# Shaping a minibinder against a GIY-YIG nuclease family protein

The target is a GIY-YIG nuclease family protein from Rhodanobacteraceae.

Target sequence: MDRARRKALIQAYKLAFPPMGIYAIRNLRSGRVLIEQSANTTGALNRQRTQLRLGLHRIRDLQRDWRELGEDAFAFEVLQAQEPRAEPTFDYTAEREALLQSWRERIPPGSKDSYL

Starting binder: SSNMSLEELELLLPILDNILNNLKEEIREAKRDGYPKKEIKKLKKMYDKWLKEYKKVKKEKKKKKKEEKKSGKGGKKSKKQ

Predicted structure:
């Protein structure tokens, strides 16, 4: 396989990668937030929204606030997107774990500002 | 022919590994979030599809490596620093 085909294959795989990073669901009334990491933030936000709409979300306080305030009271956000790298061996999981830890230090699980 | 070189296979395997890792992470996330088993099964099918591709490429790389050893008459491959 020639060099141009290899480059095209790498580009195709990079373009096929879904957005990775840190996302949030924010209560716009209280400022309280759920912050999580995902290997596919589009999929993760869709799953979060689906579970909330069905009344099946596992975070009890978030589901209660959603029920009481309604969907329009919440924002679904990507807080930090990971950029694709040229290095095929770049460790996106390790980077994302470090990013999440940084956010959790600012808004700790168990705190009043966090839904975790 | 359309046969990939050893160098190309070595570059492709980490990309496939990343795809597999991302899908594995997505499956874990969906399970944690209580997503329906039917939807999680779709992710597992996609994982299996890419796993088959990964195994195929890995097997081809192993075959190419064996061929290079034969051509090198038992010599060791150059190591990069």
């Amino acid at each position: 396989m020639d060099r141009a085909r290899r480059k095209a294959l790498i580009q195709a795989y990079k373009l096929a990668f879904p957005p990775m990073g840190i996302y949030a669901i924010r209560n716009l009334r209280s400022g309280r937030v759920l912050i999580e990491q995902s290997a596919n933030t589009t999929g993760a936000l869709n799953r979060q929204r689906t579970q909330l709409r069905l009344g099946l979300h596992r975070i009890r306080d978030l589901q209660r606030d959603w029920r009481e305030l309604g969907e329009d009271a919440f924002a679904f956000e990507v807080l930090q997107a990971q950029e694709p790298r040229a290095e095929p061996t770049f460790d996106y999981t390790a980077e994302r774990e470090a990013l999440l830890q940084s956010w959790r230090e600012r808004i700790p699980p168990g705190s009043k500002d966090s839904y975790l | 022919s359309s046969n990939m070189s050893l160098e190309e296979l070595e570059l492709l395997l980490p990309i496939l590994d990343n795809i597999l890792n991302n899908l594995k992470e997505e499956i874990r996330e969906a399970k944690r979030d209580g997503y329906p088993k039917k939807e999680i099964k779709k992710l597992k099918k996609m994982y299996d599809k890419w796993l088959k591709e990964y195994k195929k490429v890995k097997k081809e790389k192993k075959k190419k490596k064996k061929e290079e050893k034969k051509s090198g008459k038992g010599g060791k491959k150059s190591k990069k620093q």

Every structure here is modelled, and every effect on binding comes from a computed assessment of the interface rather than an experiment.

## Along the binder's first helix

Step 1 is E8R+E25Y+E26A. In the starting design, our reference, E8 grazes target M1 and R6, E25 grazes target A39, T93 and R96, and E26 hydrogen-bonds to target N40. Predicted binding versus the reference: far weaker. The variant has no reliable pose. Removing so much negative charge may suit this arginine-rich surface poorly, though no single edit can be blamed.

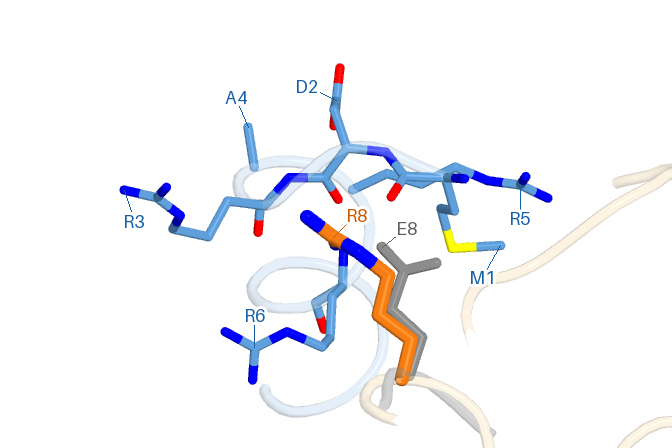
E8R beside target M1, D2, R5 and R6, with the old side chain gray, the new one orange and target residues blue. The close-ups each come from a single predicted structure, whose polar contacts are dashed; the discussion ignores those that don't recur across predictions.

Step 2 is N22A+R32A+Y35H. N22 rests on target A39, the backbone of R32 hydrogen-bonds to target R58, and Y35, in the loop after the helix, lies against target R47, T50 and Q51. With these edits, the computed verdict is a large impairment. No convincing complex forms, perhaps because the smaller side chains give up too much contact.

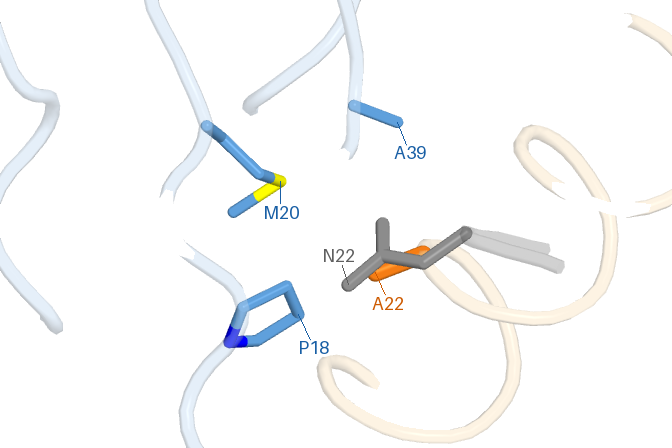
N22A near target P18, M20 and A39.

Step 3, E8Y+N22Y, puts aromatic rings at the light contact with target M1 and R6 and the packing against target A39. The pair appears to impair predicted binding severely. The pose is again uncertain, and either ring could be too bulky.

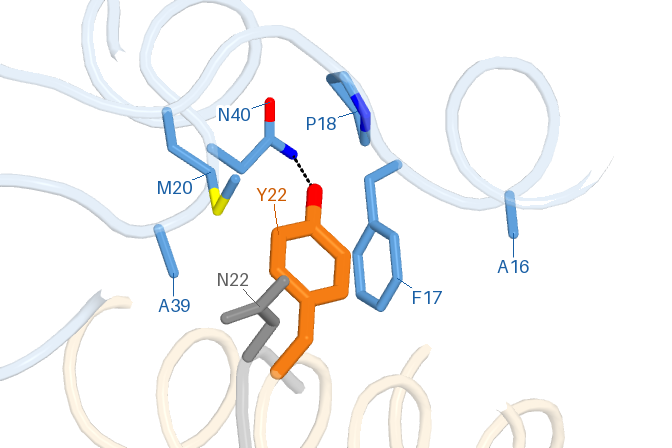
N22Y near target F17, A39 and N40.

## Around the target's N-terminal helix

Step 4, S5L, changes a residue in the binder's opening loop with no steady target contact. Modelled binding versus the reference: about equivalent. The leucine finds no lasting partner either, and although binder E26 gains a salt bridge to target R47, the edit is not kept.

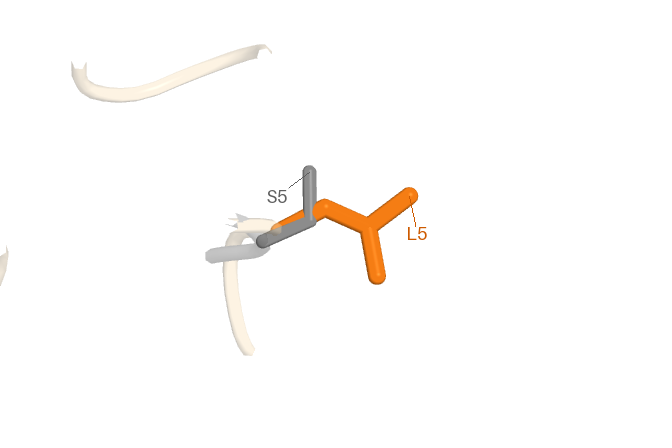
S5L, with no target residue close enough to be drawn.

Step 5 is I15Q+E25R. I15 packs against target Y13, while E25 sits lightly by target A39, T93 and R96. If these edits go in, binding is expected to suffer badly. The model cannot place the binder with confidence. An arginine facing target R96 may be repelled, but the glutamine could also contribute.

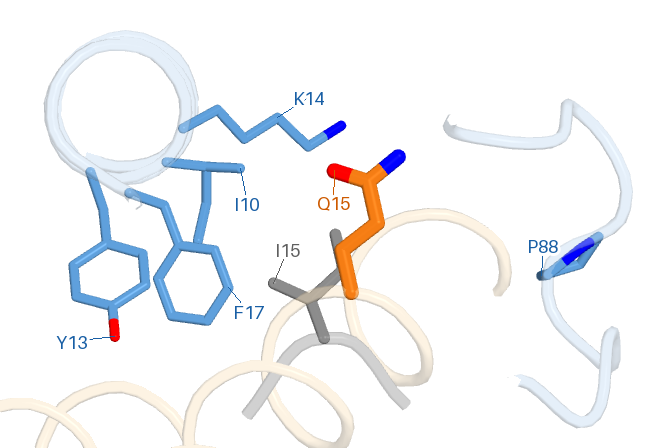
I15Q near target I10, Y13 and F17.

Step 6 is E8N alone, at the position that brushes target M1 and R6. It appears to improve predicted binding and becomes the reference. N8 hydrogen-bonds to target R5 and the pose shifts: binder N18 gains a hydrogen bond to the backbone of target P88, and binder D33 gains one to target Q48. A short, neutral amide seems to fit here, with some of the benefit possibly coming from the repositioning.

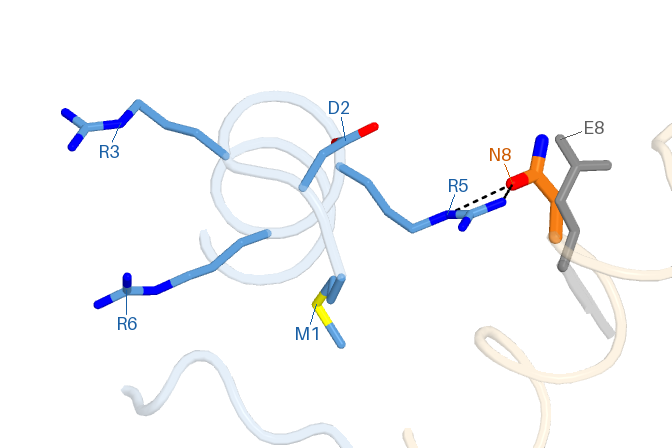
E8N beside target D2, R5 and R6.

## Charged and hydrophobic contacts

Step 7 is E7L+D33A. E7 forms a salt bridge with target R5, while D33 pairs with target R47 and R58 and hydrogen-bonds to target Q48. Computed binding versus the reference: far weaker. No dependable pose remains. Neither replacement can pair with arginine, so the edits probably remove anchors at both ends of the helix.

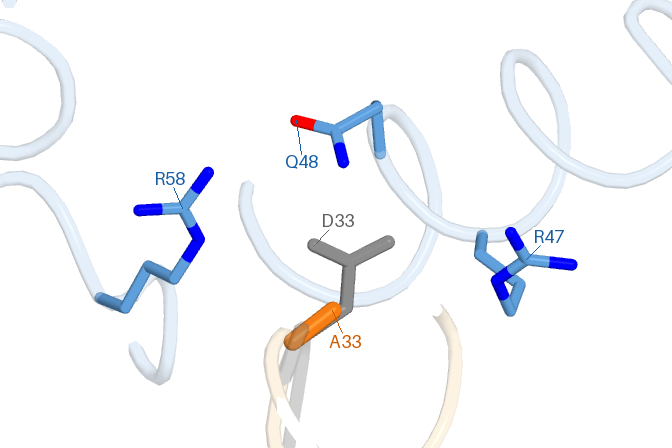
D33A near target R47, Q48 and R58.

Step 8 is L11F+I15G+I40V. L11 only skims target P88, I15 packs against target Y13, and I40, in the second helix, has no steady target contact. With this trio, the predicted verdict is improvement, and all three edits carry forward. F11 nestles against target R6, L9, I10, Y13 and P88, while G15 makes only faint contact and V40 stays off the interface. The ring plausibly fills a hydrophobic patch and takes over Y13 as glycine makes room, though the edits are not tested separately.

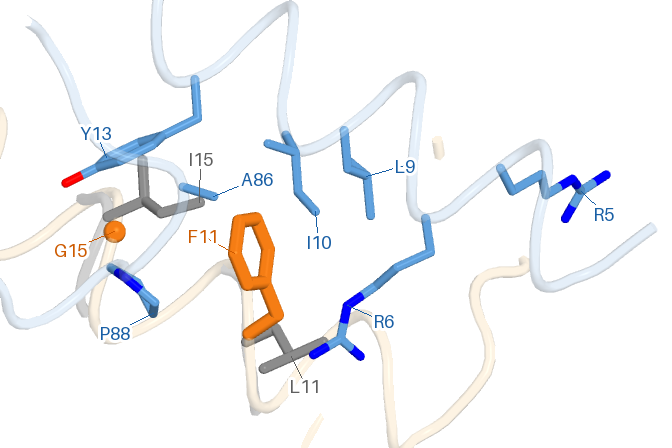
L11F and I15G near target L9, I10, Y13 and P88.

Step 9, I19M, alters a residue packed against target Y13, A16 and F17. It appears to impair modelled binding greatly. M19 touches target L15 and A16 instead, the pose shifts, and binder F11 loses target L9. A long, flexible chain may hold the aromatic residues less well than a compact, branched one.

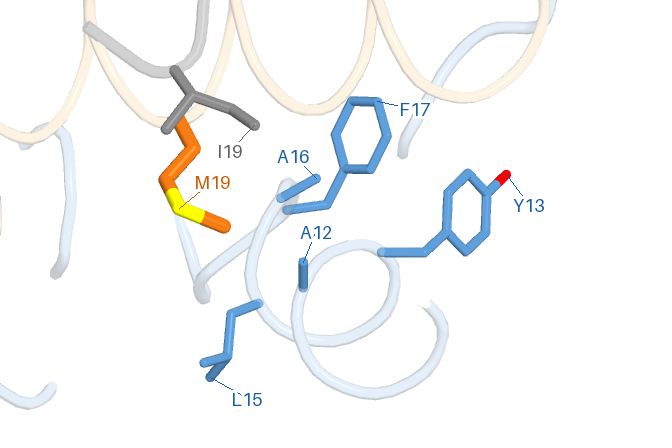
I19M near target Y13, L15, A16 and F17.

Step 10 is P14Q+N22F. P14 sits on target P88, and N22 now packs against target F17 and A39 and hydrogen-bonds to the A39 backbone. Predicted binding versus the reference: much weaker. The complex has no trustworthy pose. Phenylalanine cannot supply that hydrogen bond, but losing the proline contact may matter too.

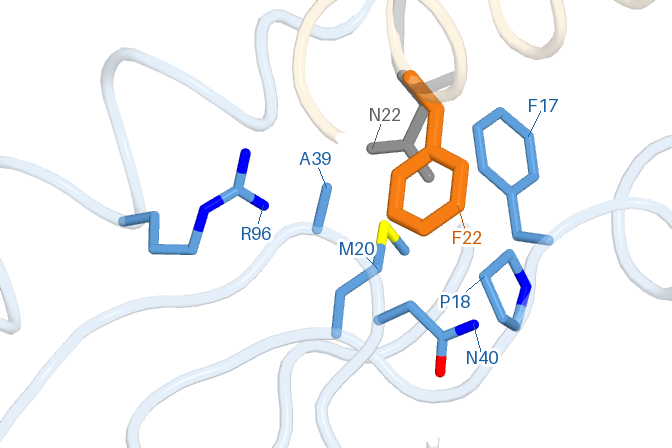
N22F near target F17, A39 and N40.

## Around target N40, R47 and R58

Step 11 is A30Y+R32Q. A30 touches target R47, and R32 leans on target R58 despite their like charges. If both are introduced, the computed verdict is impairment. Y30 still packs on R47, Q32 hardly reaches R58, and binder N8 loses its hydrogen bond to target D2. Any relief from repulsion may be outweighed by lost packing or the tyrosine's bulk.

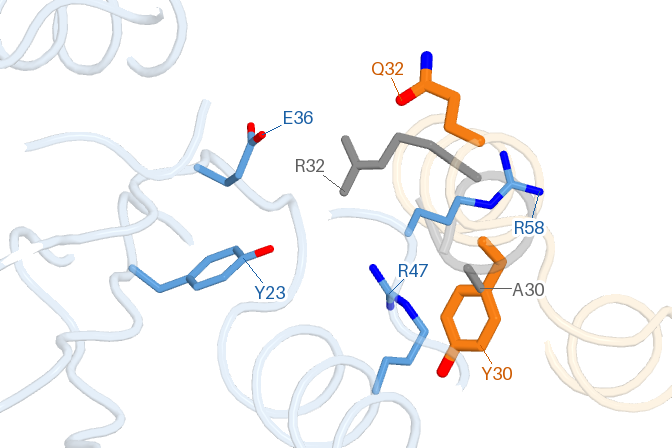
A30Y and R32Q near target Y23, E36, R47 and R58.

Step 12, E26Y, replaces a glutamate that hydrogen-bonds to target N40 and pairs with target R47. It appears to weaken predicted binding drastically. The binder no longer docks convincingly. Since this edit stands alone, it suggests that the site favors an acidic hydrogen-bond acceptor, which the earlier alanine also lacked.

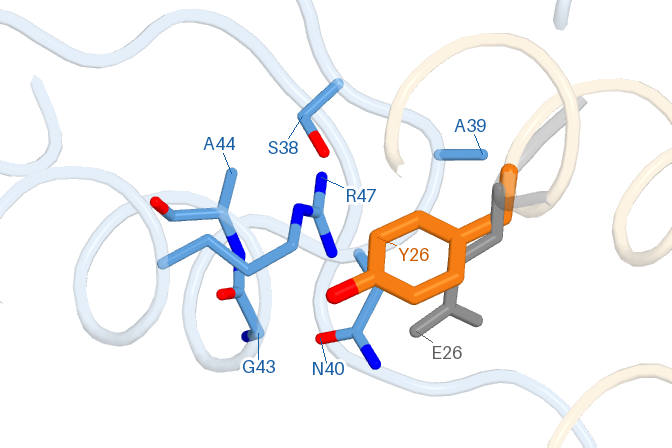
E26Y near target S38, N40 and R47.

## The middle of the interface and the binder's loop

Step 13 is N8Q+N18I+W50E. N8 hydrogen-bonds to target D2, and W50, in the second helix, rests on target A16. N18 hydrogen-bonds to target Y13 and the backbone of target P88 and F90. Modelled binding versus the reference: far weaker. In a shifted pose, Q8 just grazes target R5, I18 keeps only its packing on target Y92, and E50 makes no steady contact. Losing the N18 hydrogen bonds is a plausible cause, though not an isolated one.

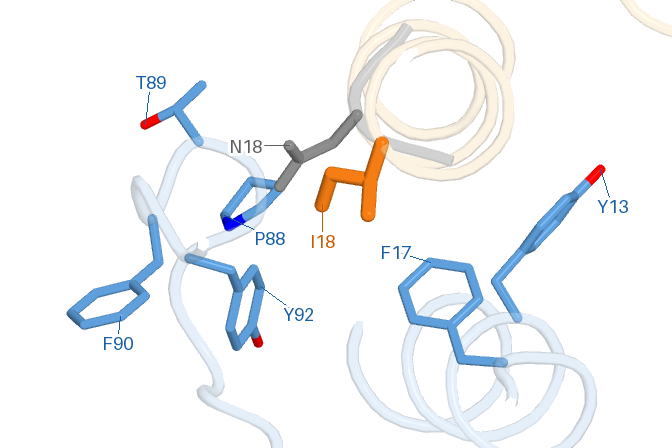
N18I near target Y13, P88, F90 and Y92.

Step 14 is Y35W+W50R. Y35 lies against target R47 and T50, and W50 against target A16. With these edits, binding is expected to improve, and the pair joins the reference. W35 keeps the same partners, R50 scarcely reaches A16, and binder N8 gains packing on target R6. The broader ring may cover R47 better, but the contacts do not clearly explain the gain.

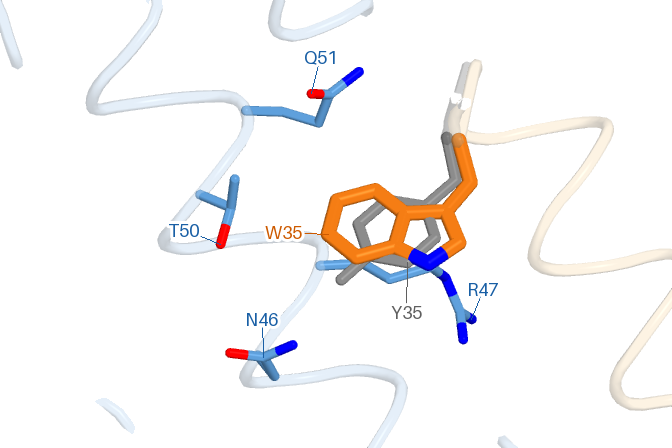
Y35W near target R47, T50 and Q51.

## Facing target Y13, F17 and R96

Step 15, I19L, revisits the residue packed against target Y13, A16 and F17. It appears to leave predicted binding about unchanged, so the reference keeps isoleucine. L19 retains the same partners, supporting the idea that a branched aliphatic side chain fits here.

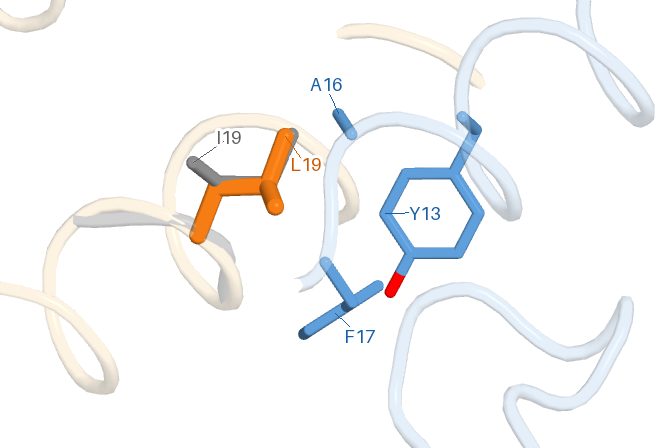
I19L beside target Y13, A16 and F17.

Step 16 is L12F+I19F. L12 packs on target L9, and I19 on target Y13, A16 and F17. Computed binding versus the reference: far weaker. F12 only brushes L9, F19 only brushes A16, and binder N8 loses its hydrogen bonds to target D2 and R6. One or both rings may be too large to seat properly.

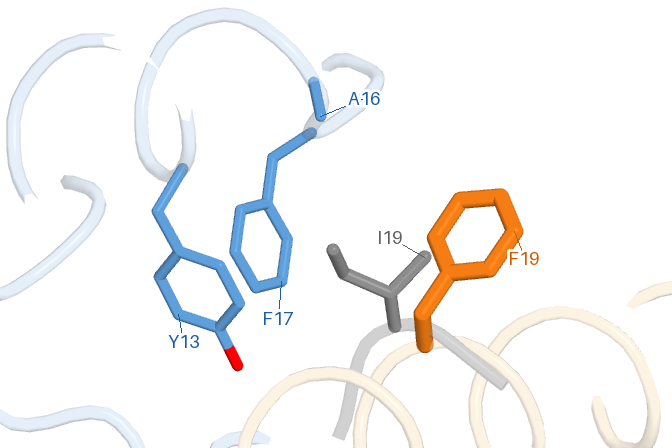
I19F beside target Y13, A16 and F17.

Step 17 is E25Q+E29A. E25 now hydrogen-bonds to target T93 and pairs with target R96. E29 hydrogen-bonds to target S38 and the A39 backbone and pairs with target R47. If both edits are made, the predicted verdict is severe impairment. No reliable pose emerges, probably because neither replacement can sustain a salt bridge.

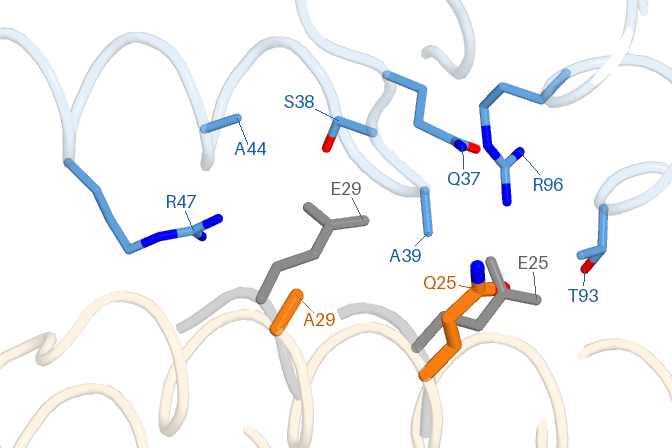
E29A and E25Q near target S38, A39, R47, T93 and R96.

## What this target wants

The best design comes from step 14 and carries E8N+L11F+I15G+Y35W+I40V+W50R. It has a confidently modelled interface and is predicted to bind far better than the start.

Final binder: SSNMSLENLEFLLPGLDNILNNLKEEIREAKRDGWPKKEVKKLKKMYDKRLKEYKKVKKEKKKKKKEEKKSGKGGKKSKKQ

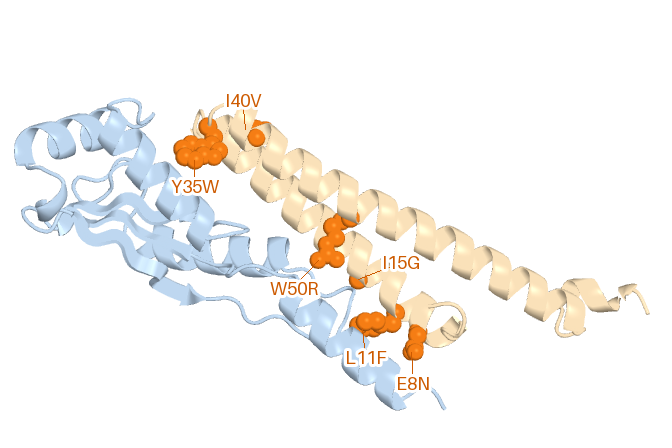
The whole final complex, with the target pale blue, the binder pale orange and side chains that differ from the start as orange spheres.

The predictions favor a long helix with acidic side chains facing the target's arginines: binder E7 by R6, E25 by R96, E29 by R47, and D33 by R47 and R58. Binder E26 adds a hydrogen bond to target N40. Of these, only position 26 is tested alone.

They also favor asparagines at binder positions 8, 18 and 22, which hydrogen-bond to the target's N-terminal end, its P88–F90 loop and its A39 backbone, respectively. The hydrophobic contacts come from binder F11, paired with glycine at 15, on target L9, I10, Y13 and P88, and from isoleucine or leucine at 19, on target Y13, A16 and F17. A large aromatic at binder position 35 covers target R47 and T50.

The clearest things to avoid are methionine at binder position 19 and tyrosine at 26. On the less direct evidence of combined edits, the predictions also disfavor removing the acidic anchors, replacing N18 with a hydrophobic residue, and putting aromatic rings at 12, 19 or 22.